Client: The target is a cupin domain-containing protein from Nocardiaceae. What does its binding site look like?

Target sequence: MHTISAHQLPIVLQDGEFELRMREEGDMIVNFVKMPAGANFVEPFSHLDGGRCQCPHYGYVLKGRIYTDSEAGRQTYNAGDVFYWAPGHVPGAIDDSEYVDFAPKAEFLELIDGVRKAMGG

Starting minibinder, 74 residues: ISMLAFMIYIYVAMQLNPNISEKSLLKLMEKYLKFRYRSMLRKGVSKKEARRRVKNLRRRVEKQIKLLVRQRDQ

Structure prediction before any mutation:
């Protein structure tokens, strides 16, 4: 058993105010995301079938206000909300926001194999 | 393929092979940059402008790869 503070998580991408940190933890991938107001995952998910992430996410909003878009429309989440994002979602930030989420490693690895294929490998 | 998607791919490669060298990761980056260059040309971007955008993208991606390697080695 151990604890890991957010600042100890590896930075996978820092681009302007956007920051993604990730860590594999057992059968899960832990994601810590900082998003400036107005940012979204439309372009990052554009290589996925239908432009939406099919990996379920379970998480908690640490700061600000975020949303997901799906076929069912938009769902909004505030700081202090626990959320579940079913397959078929695209997240975004209404305000400068921070959230942590947990995704199943097996489904996550399947998504990443799609990146390899898209590059012709 | 966005820079974010590629960086996640690099992170996963490092998890599957914890000893993968920075040199090998930079080779993957060059493959990605070639993919982005070709995509820009197909969309009608001039060769000159595509080379400029790839140069900027290389700088940004290389910086992030080096950060991941440094974090692993600490």
């Amino acid at each position: 058993m151990h604890t890991i503070s957010a600042h100890q998580l590896p930075i996978v991408l820092q681009d302007g105010e956007f920051e993604l940190r990730m860590r594999e933890e057992g059968d899960m991938i832990v994601n810590f995301v900082k998003m400036p107001a107005g940012a979204n995952f439309v372009e990052p998910f554009s290589h996925l079938d239908g432009g939406r992430c099919q990996c379920p996410h379970y998480g908690y909003v640490l700061k600000g206000r975020i949303y997901t878009d799906s076929e069912a429309g938009r769902q909004t989440y505030n700081a202090g909300d626990v959320f579940y994002w079913a397959p078929g979602h695209v997240p975004g930030a209404i305000d400068d926001s921070e959230y942590v989420d947990f995704a199943p490693k097996a489904e996550f690895l399947e998504l990443i194999d799609g990146v390899r294929k898209a590059m012709g490998g | 393929i966005s820079m974010l998607a590629f960086m996640i791919y690099i992170y996963v490669a490092m998890q599957l092979n914890p000893n993968i060298s920075e040199k090998s990761l930079l080779k993957l980056m060059e493959k990605y940059l070639k993919f982005r260059y070709r995509s820009m040309l197909r969309k009608g971007v001039s060769k000159k402008e595509a080379r400029r955008r790839v140069k900027n993208l290389r700088r940004r991606v290389e910086k992030q790869i080096k950060l991941l390697v440094r974090q692993r080695d600490q």

Consultant: The site is largely hydrophobic. The target's strands supply V12, L13, L20 and M22, and its helices supply P44, F45, F108, I112, V115 and M119. Its D15, E24 and R116 add charges. The binder lays its first helix across this surface, supported by the other two. All structures and binding effects here are computed predictions, not experimental measurements. Each variant is compared with the baseline, the best design up to that point.

Client: What happens with I1->Y + V12->L + L68->Y in the binder?

Consultant: That is predicted to diminish binding greatly. Originally, binder I1 touches target V115, A118 and M119, binder V12 meets target L109 and I112, and binder L68 rests on target V12. The variant cannot be placed reliably, so no single swap can be blamed.

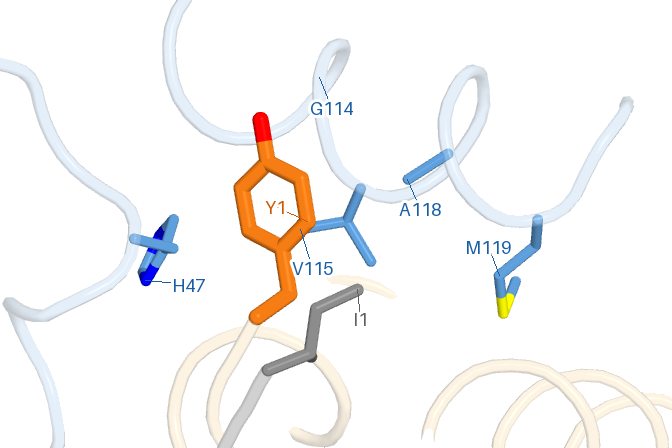
I1->Y near target H47, V115, A118 and M119, with the old side chain gray, the new one orange and target residues blue. Dashes in these pictures mark polar contacts in a single prediction; the text follows the consensus of the predictions, so the two can differ.

Client: What about A5->F in the first helix?

Consultant: It is expected to help, and becomes the baseline. Alanine only grazes target P44, H47 and V115. Phenylalanine nestles against all three and reaches target F45, L48, L111 and I112. The ring probably fills a hydrophobic hollow that a methyl group leaves mostly empty.

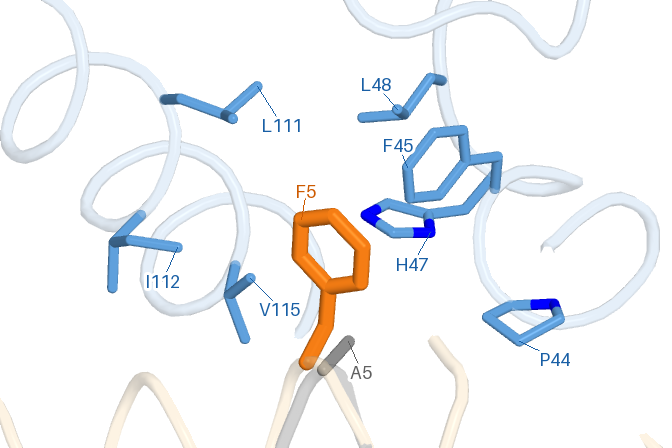
A5->F among target P44, F45, L48, L111 and V115.

Client: And M3->R?

Consultant: Predicted binding is about the same, so M3 stays. Arginine keeps methionine's contact with target L13 and forms a salt bridge to target D15, but binder R60 loses its own bridge to that aspartate. One charge pair seems simply to replace another.

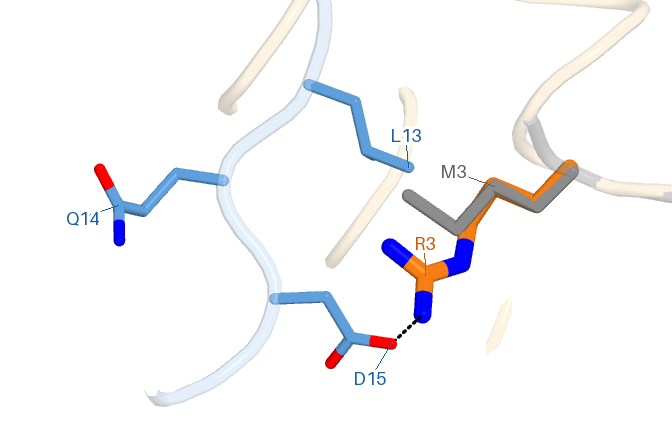
M3->R beside target L13, Q14 and D15.

Client: How does I8->L fare?

Consultant: It is expected to make little difference, and I8 remains. Both side chains reach from the first helix to target M22, F108 and I112, though leucine loses target L20 and nearby contacts shift. Similar size and hydrophobicity may be enough here.

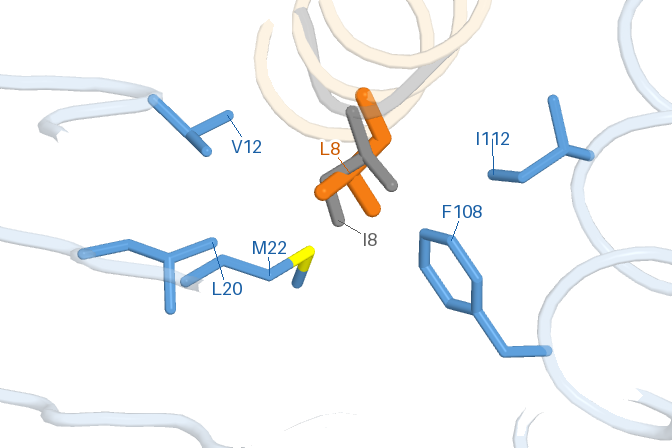
I8->L with target L20, M22, F108 and I112.

Client: What does K31->M do in the second helix?

Consultant: This swap is expected to hurt. Lysine brushes the target's last residues, M119, G120 and G121, while methionine makes no lasting contact. A positive charge may suit that chain end, but such faint contacts explain little.

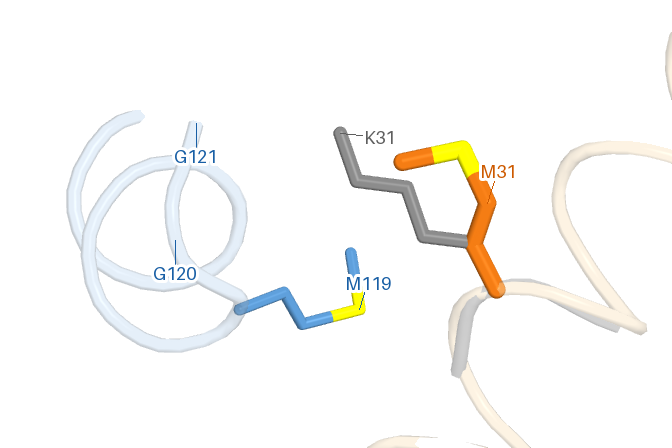
K31->M near target M119, G120 and G121.

Client: And the combination K31->M + Q64->Y + Q71->V?

Consultant: It is predicted to diminish binding sharply. In the baseline's third helix, Q64 and Q71 hydrogen-bond to the backbone of target Q14 and I11, respectively. Removing both amides could loosen that edge, although the variant has no dependable bound structure and K31->M is already unfavorable alone.

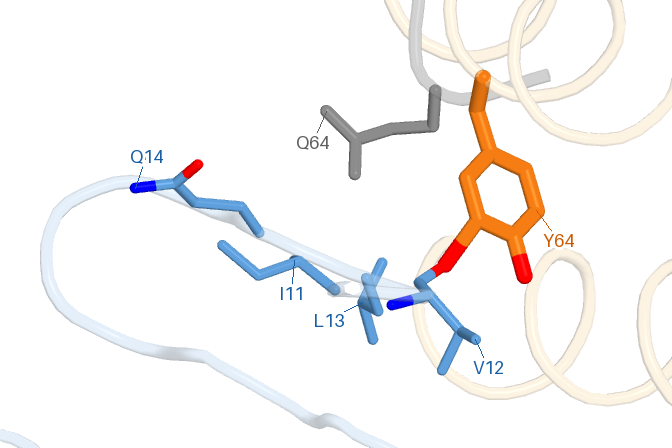
Q64->Y beside target I11, V12, L13 and Q14.

Client: What about V12->Y in the binder's first helix?

Consultant: Tyrosine is expected to hurt. It keeps valine's contacts with target L109 and I112 and adds target E24, I29 and F108. However, binder Y11 loses its hydrogen bond to the target E24 backbone, and binder F5 loses target I112. The bulky ring may gain its contacts by displacing its neighbors.

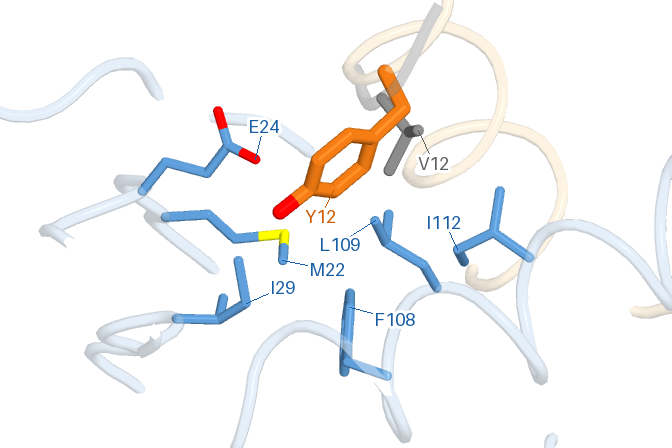
Binder V12->Y among target E24, I29, F108, L109 and I112.

Client: How does K31->R compare?

Consultant: The prediction is essentially unchanged, so K31 stays. Arginine turns lysine's glancing contact into a hydrogen bond with the target G120 backbone. Together with the methionine result, this suggests that keeping a charged side chain matters more than adding that bond.

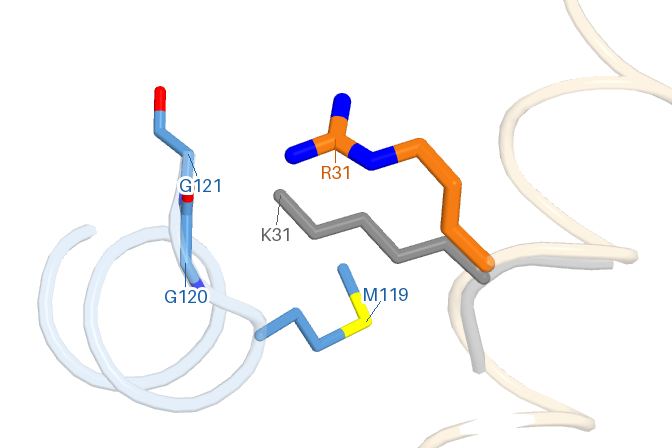
K31->R near target M119, G120 and G121.

Client: What comes of I1->A + Y11->F + L16->E?

Consultant: Together they are predicted to boost binding, and all three join F5 in the baseline. Binder L16 has no steady partner, whereas E16 forms a salt bridge with target R116. Binder F11 gives up tyrosine's hydrogen bond to target E24, keeps target V12 and M22, and adds target P10. Binder Q15 now touches E24, while A1 surrenders most of isoleucine's packing against target H47, V115 and A118. The salt bridge is a plausible contributor, but no variant isolates it.

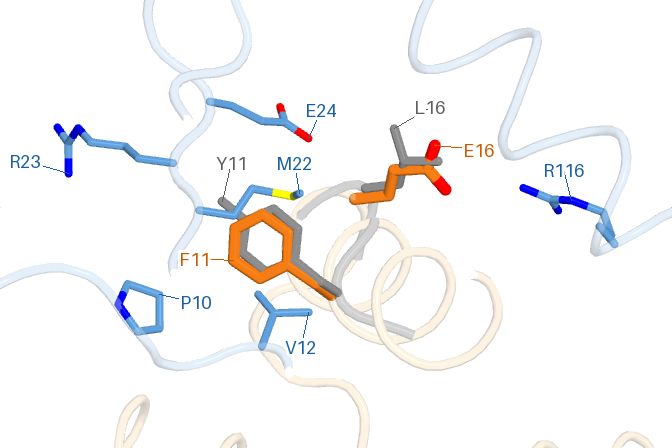
Y11->F + L16->E with target P10, V12, M22, E24 and R116.

Client: What about F5->I?

Consultant: That swap is predicted to diminish binding. Isoleucine retains target F45 and V115 but loses the ring's contacts with target P44, H47, L48, L111 and I112. Hydrophobicity alone appears insufficient without the reach to fill this hollow.

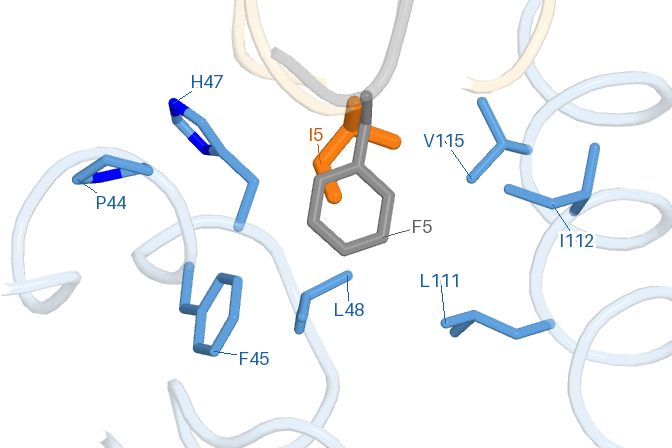
F5->I among target P44, F45, L48, L111 and V115.

Client: And M7->L + Q15->F + Q64->E?

Consultant: This variant is expected to hurt badly. Binder position 7 shifts from target V12 to L13, and binder F15 keeps target E24 while adding I29. Binder E64 loses glutamine's hydrogen bond to the target Q14 backbone. Glutamate lacks the amide's donor and brings negative charge toward target D15, which may contribute, though the three effects cannot be separated.

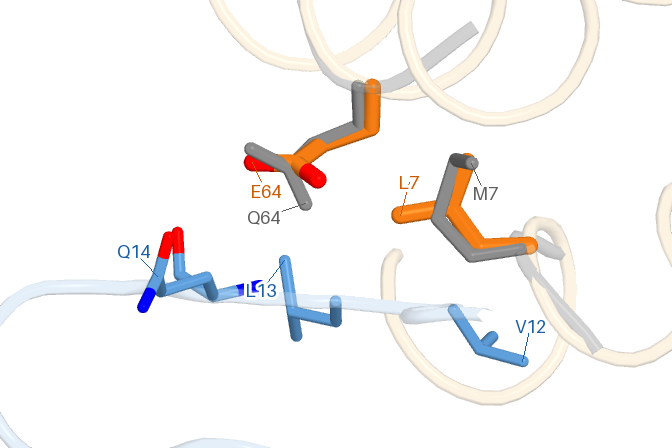
Q64->E + M7->L beside target V12, L13 and Q14.

Client: What does M7->W do alone?

Consultant: Tryptophan is predicted to diminish binding severely. Methionine lies against target V12, and a large, rigid ring may not fit where that flexible chain does. With no trustworthy placement for the variant, crowding remains an inference.

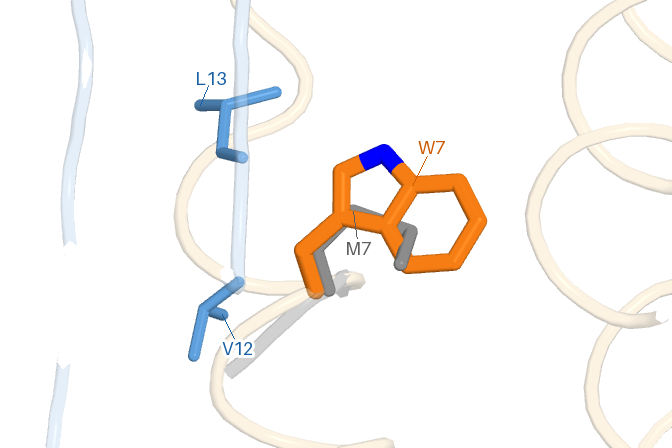
M7->W beside target V12 and L13.

Client: How about Q64->N?

Consultant: It is expected to help, and N64 enters the baseline. Asparagine stops packing against target Q14 but keeps the hydrogen bond to its backbone and the contact with target L13. Binder M3, M7 and L28 gain target D15, L13 and M119, respectively, while binder L4 and F5 lose some packing. The shorter amide may let the binder settle closer to the strand, though these mixed changes leave the cause uncertain.

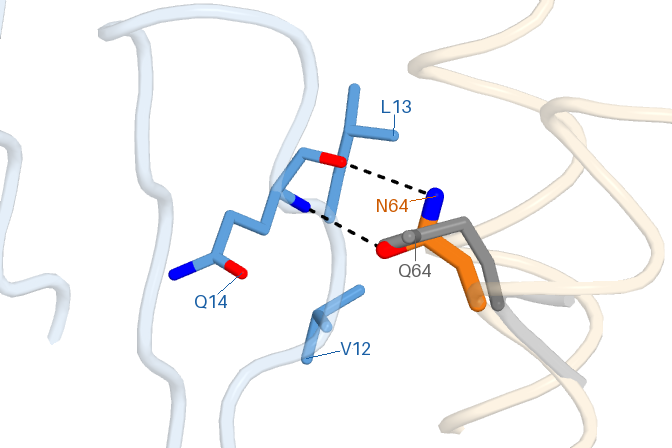
Q64->N beside target V12, L13 and Q14.

Client: What happens with M3->R + F5->L + M7->V?

Consultant: The set is expected to hurt greatly. Binder R3 bridges to target D15, but positions 3 and 7 both lose target L13. Binder L5 touches target L48 and V115 without the ring's hold on F45 and L111. Since M3->R is neutral on an earlier baseline, the smaller side chains at 5 and 7 are likelier causes.

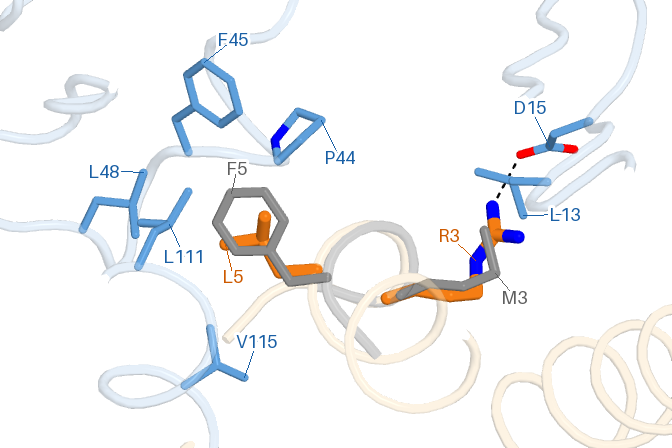
F5->L + M3->R with target L13, D15, F45, L48, L111 and V115.

Client: And M3->I?

Consultant: Predicted binding holds steady, and M3 is retained. Isoleucine loses target D15 but still touches target L13, as methionine and arginine do in their single-swap comparisons. That modest packing role apparently accepts several shapes.

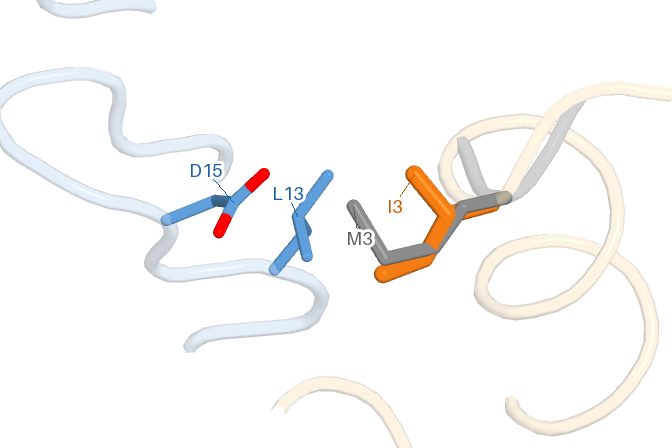
M3->I beside target L13 and D15.

Client: What about A1->N + L4->Y + F11->R?

Consultant: Little net change is expected, so the baseline stands. Unlike alanine, binder N1 hydrogen-bonds to the target V115 backbone. Binder Y4 keeps target F41 and trades target L13 and P44 for F18 and L20. Binder R11 keeps target V12 but loses P10 and M22. Gains and losses may cancel, so each swap need not be neutral alone.

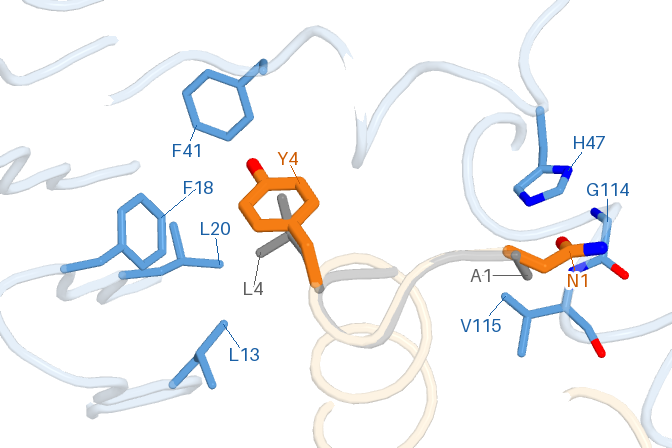
L4->Y + A1->N with target L13, F18, L20, F41, G114 and V115.

Client: How does L4->G fare?

Consultant: Glycine is predicted to diminish binding. Leucine spans target L13, F41 and P44, whereas glycine scarcely reaches L13. Binder S2 also loses its hydrogen bond to the target P44 backbone. Removing the side chain probably leaves a gap, and glycine may loosen the start of the helix.

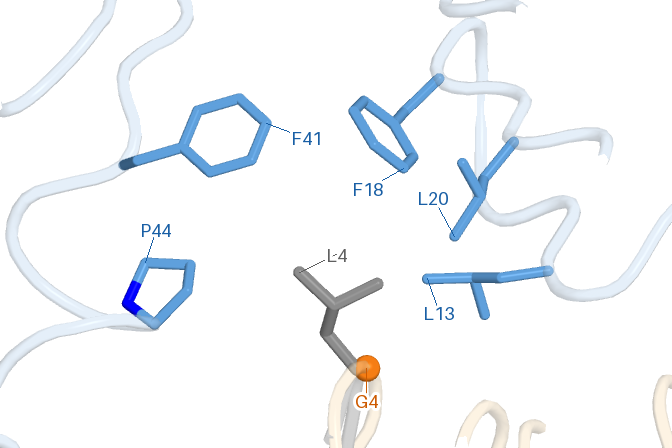
L4->G among target L13, F18, L20, F41 and P44.

Client: And Q15->V?

Consultant: It is expected neither to help nor to hurt, so Q15 stays. Both side chains rest against target E24, and binder L4 gains target F18 in the variant. The amide seems dispensable at this position.

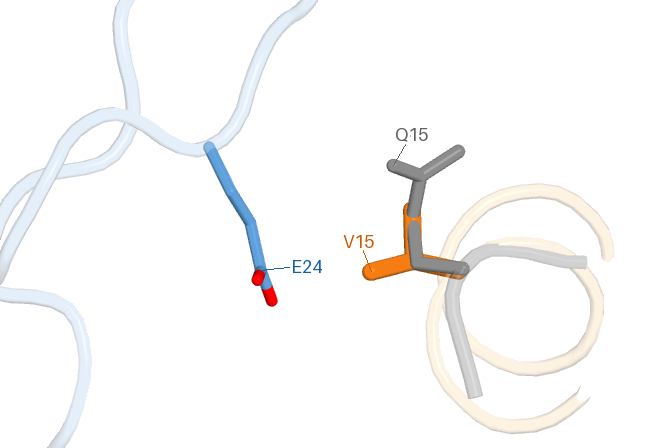
Q15->V beside target E24.

Client: Which design comes out best overall?

Consultant: The one carrying I1->A + A5->F + Y11->F + L16->E + Q64->N, a combination predicted to boost binding greatly over the start.

Its sequence: ASMLFFMIYIFVAMQENPNISEKSLLKLMEKYLKFRYRSMLRKGVSKKEARRRVKNLRRRVEKNIKLLVRQRDQ

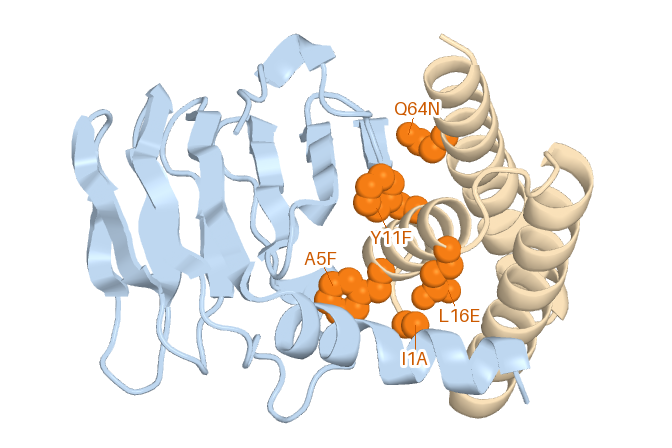
The whole final complex, with the target pale blue, the binder pale orange and side chains that differ from the start as orange spheres.

Client: What does this target want from a binder?

Consultant: The predictions favor a closely fitted hydrophobic face on the first helix. That means an aromatic ring at binder position 5 against target F45, L48 and L111, a substantial side chain at 4, flexible methionine at 7, isoleucine or leucine at 8, and compact valine at 12. Binder F11 covers target P10, V12 and M22, while binder F6, Y9 and Y32 gather around target M119.

Around that core, they favor a short amide at binder 64 for the target Q14 backbone, and lysine or arginine at binder 31. The best design also pairs binder E16 with target R116, binder R60 with target D15, and binder Q71 with the target I11 backbone, though their separate contributions are unresolved. Binder positions 3 and 15 appear tolerant. The predictions argue against shrinking binder 4 or 5, putting large rings at 7 or 12, or replacing the charge at 31 with methionine.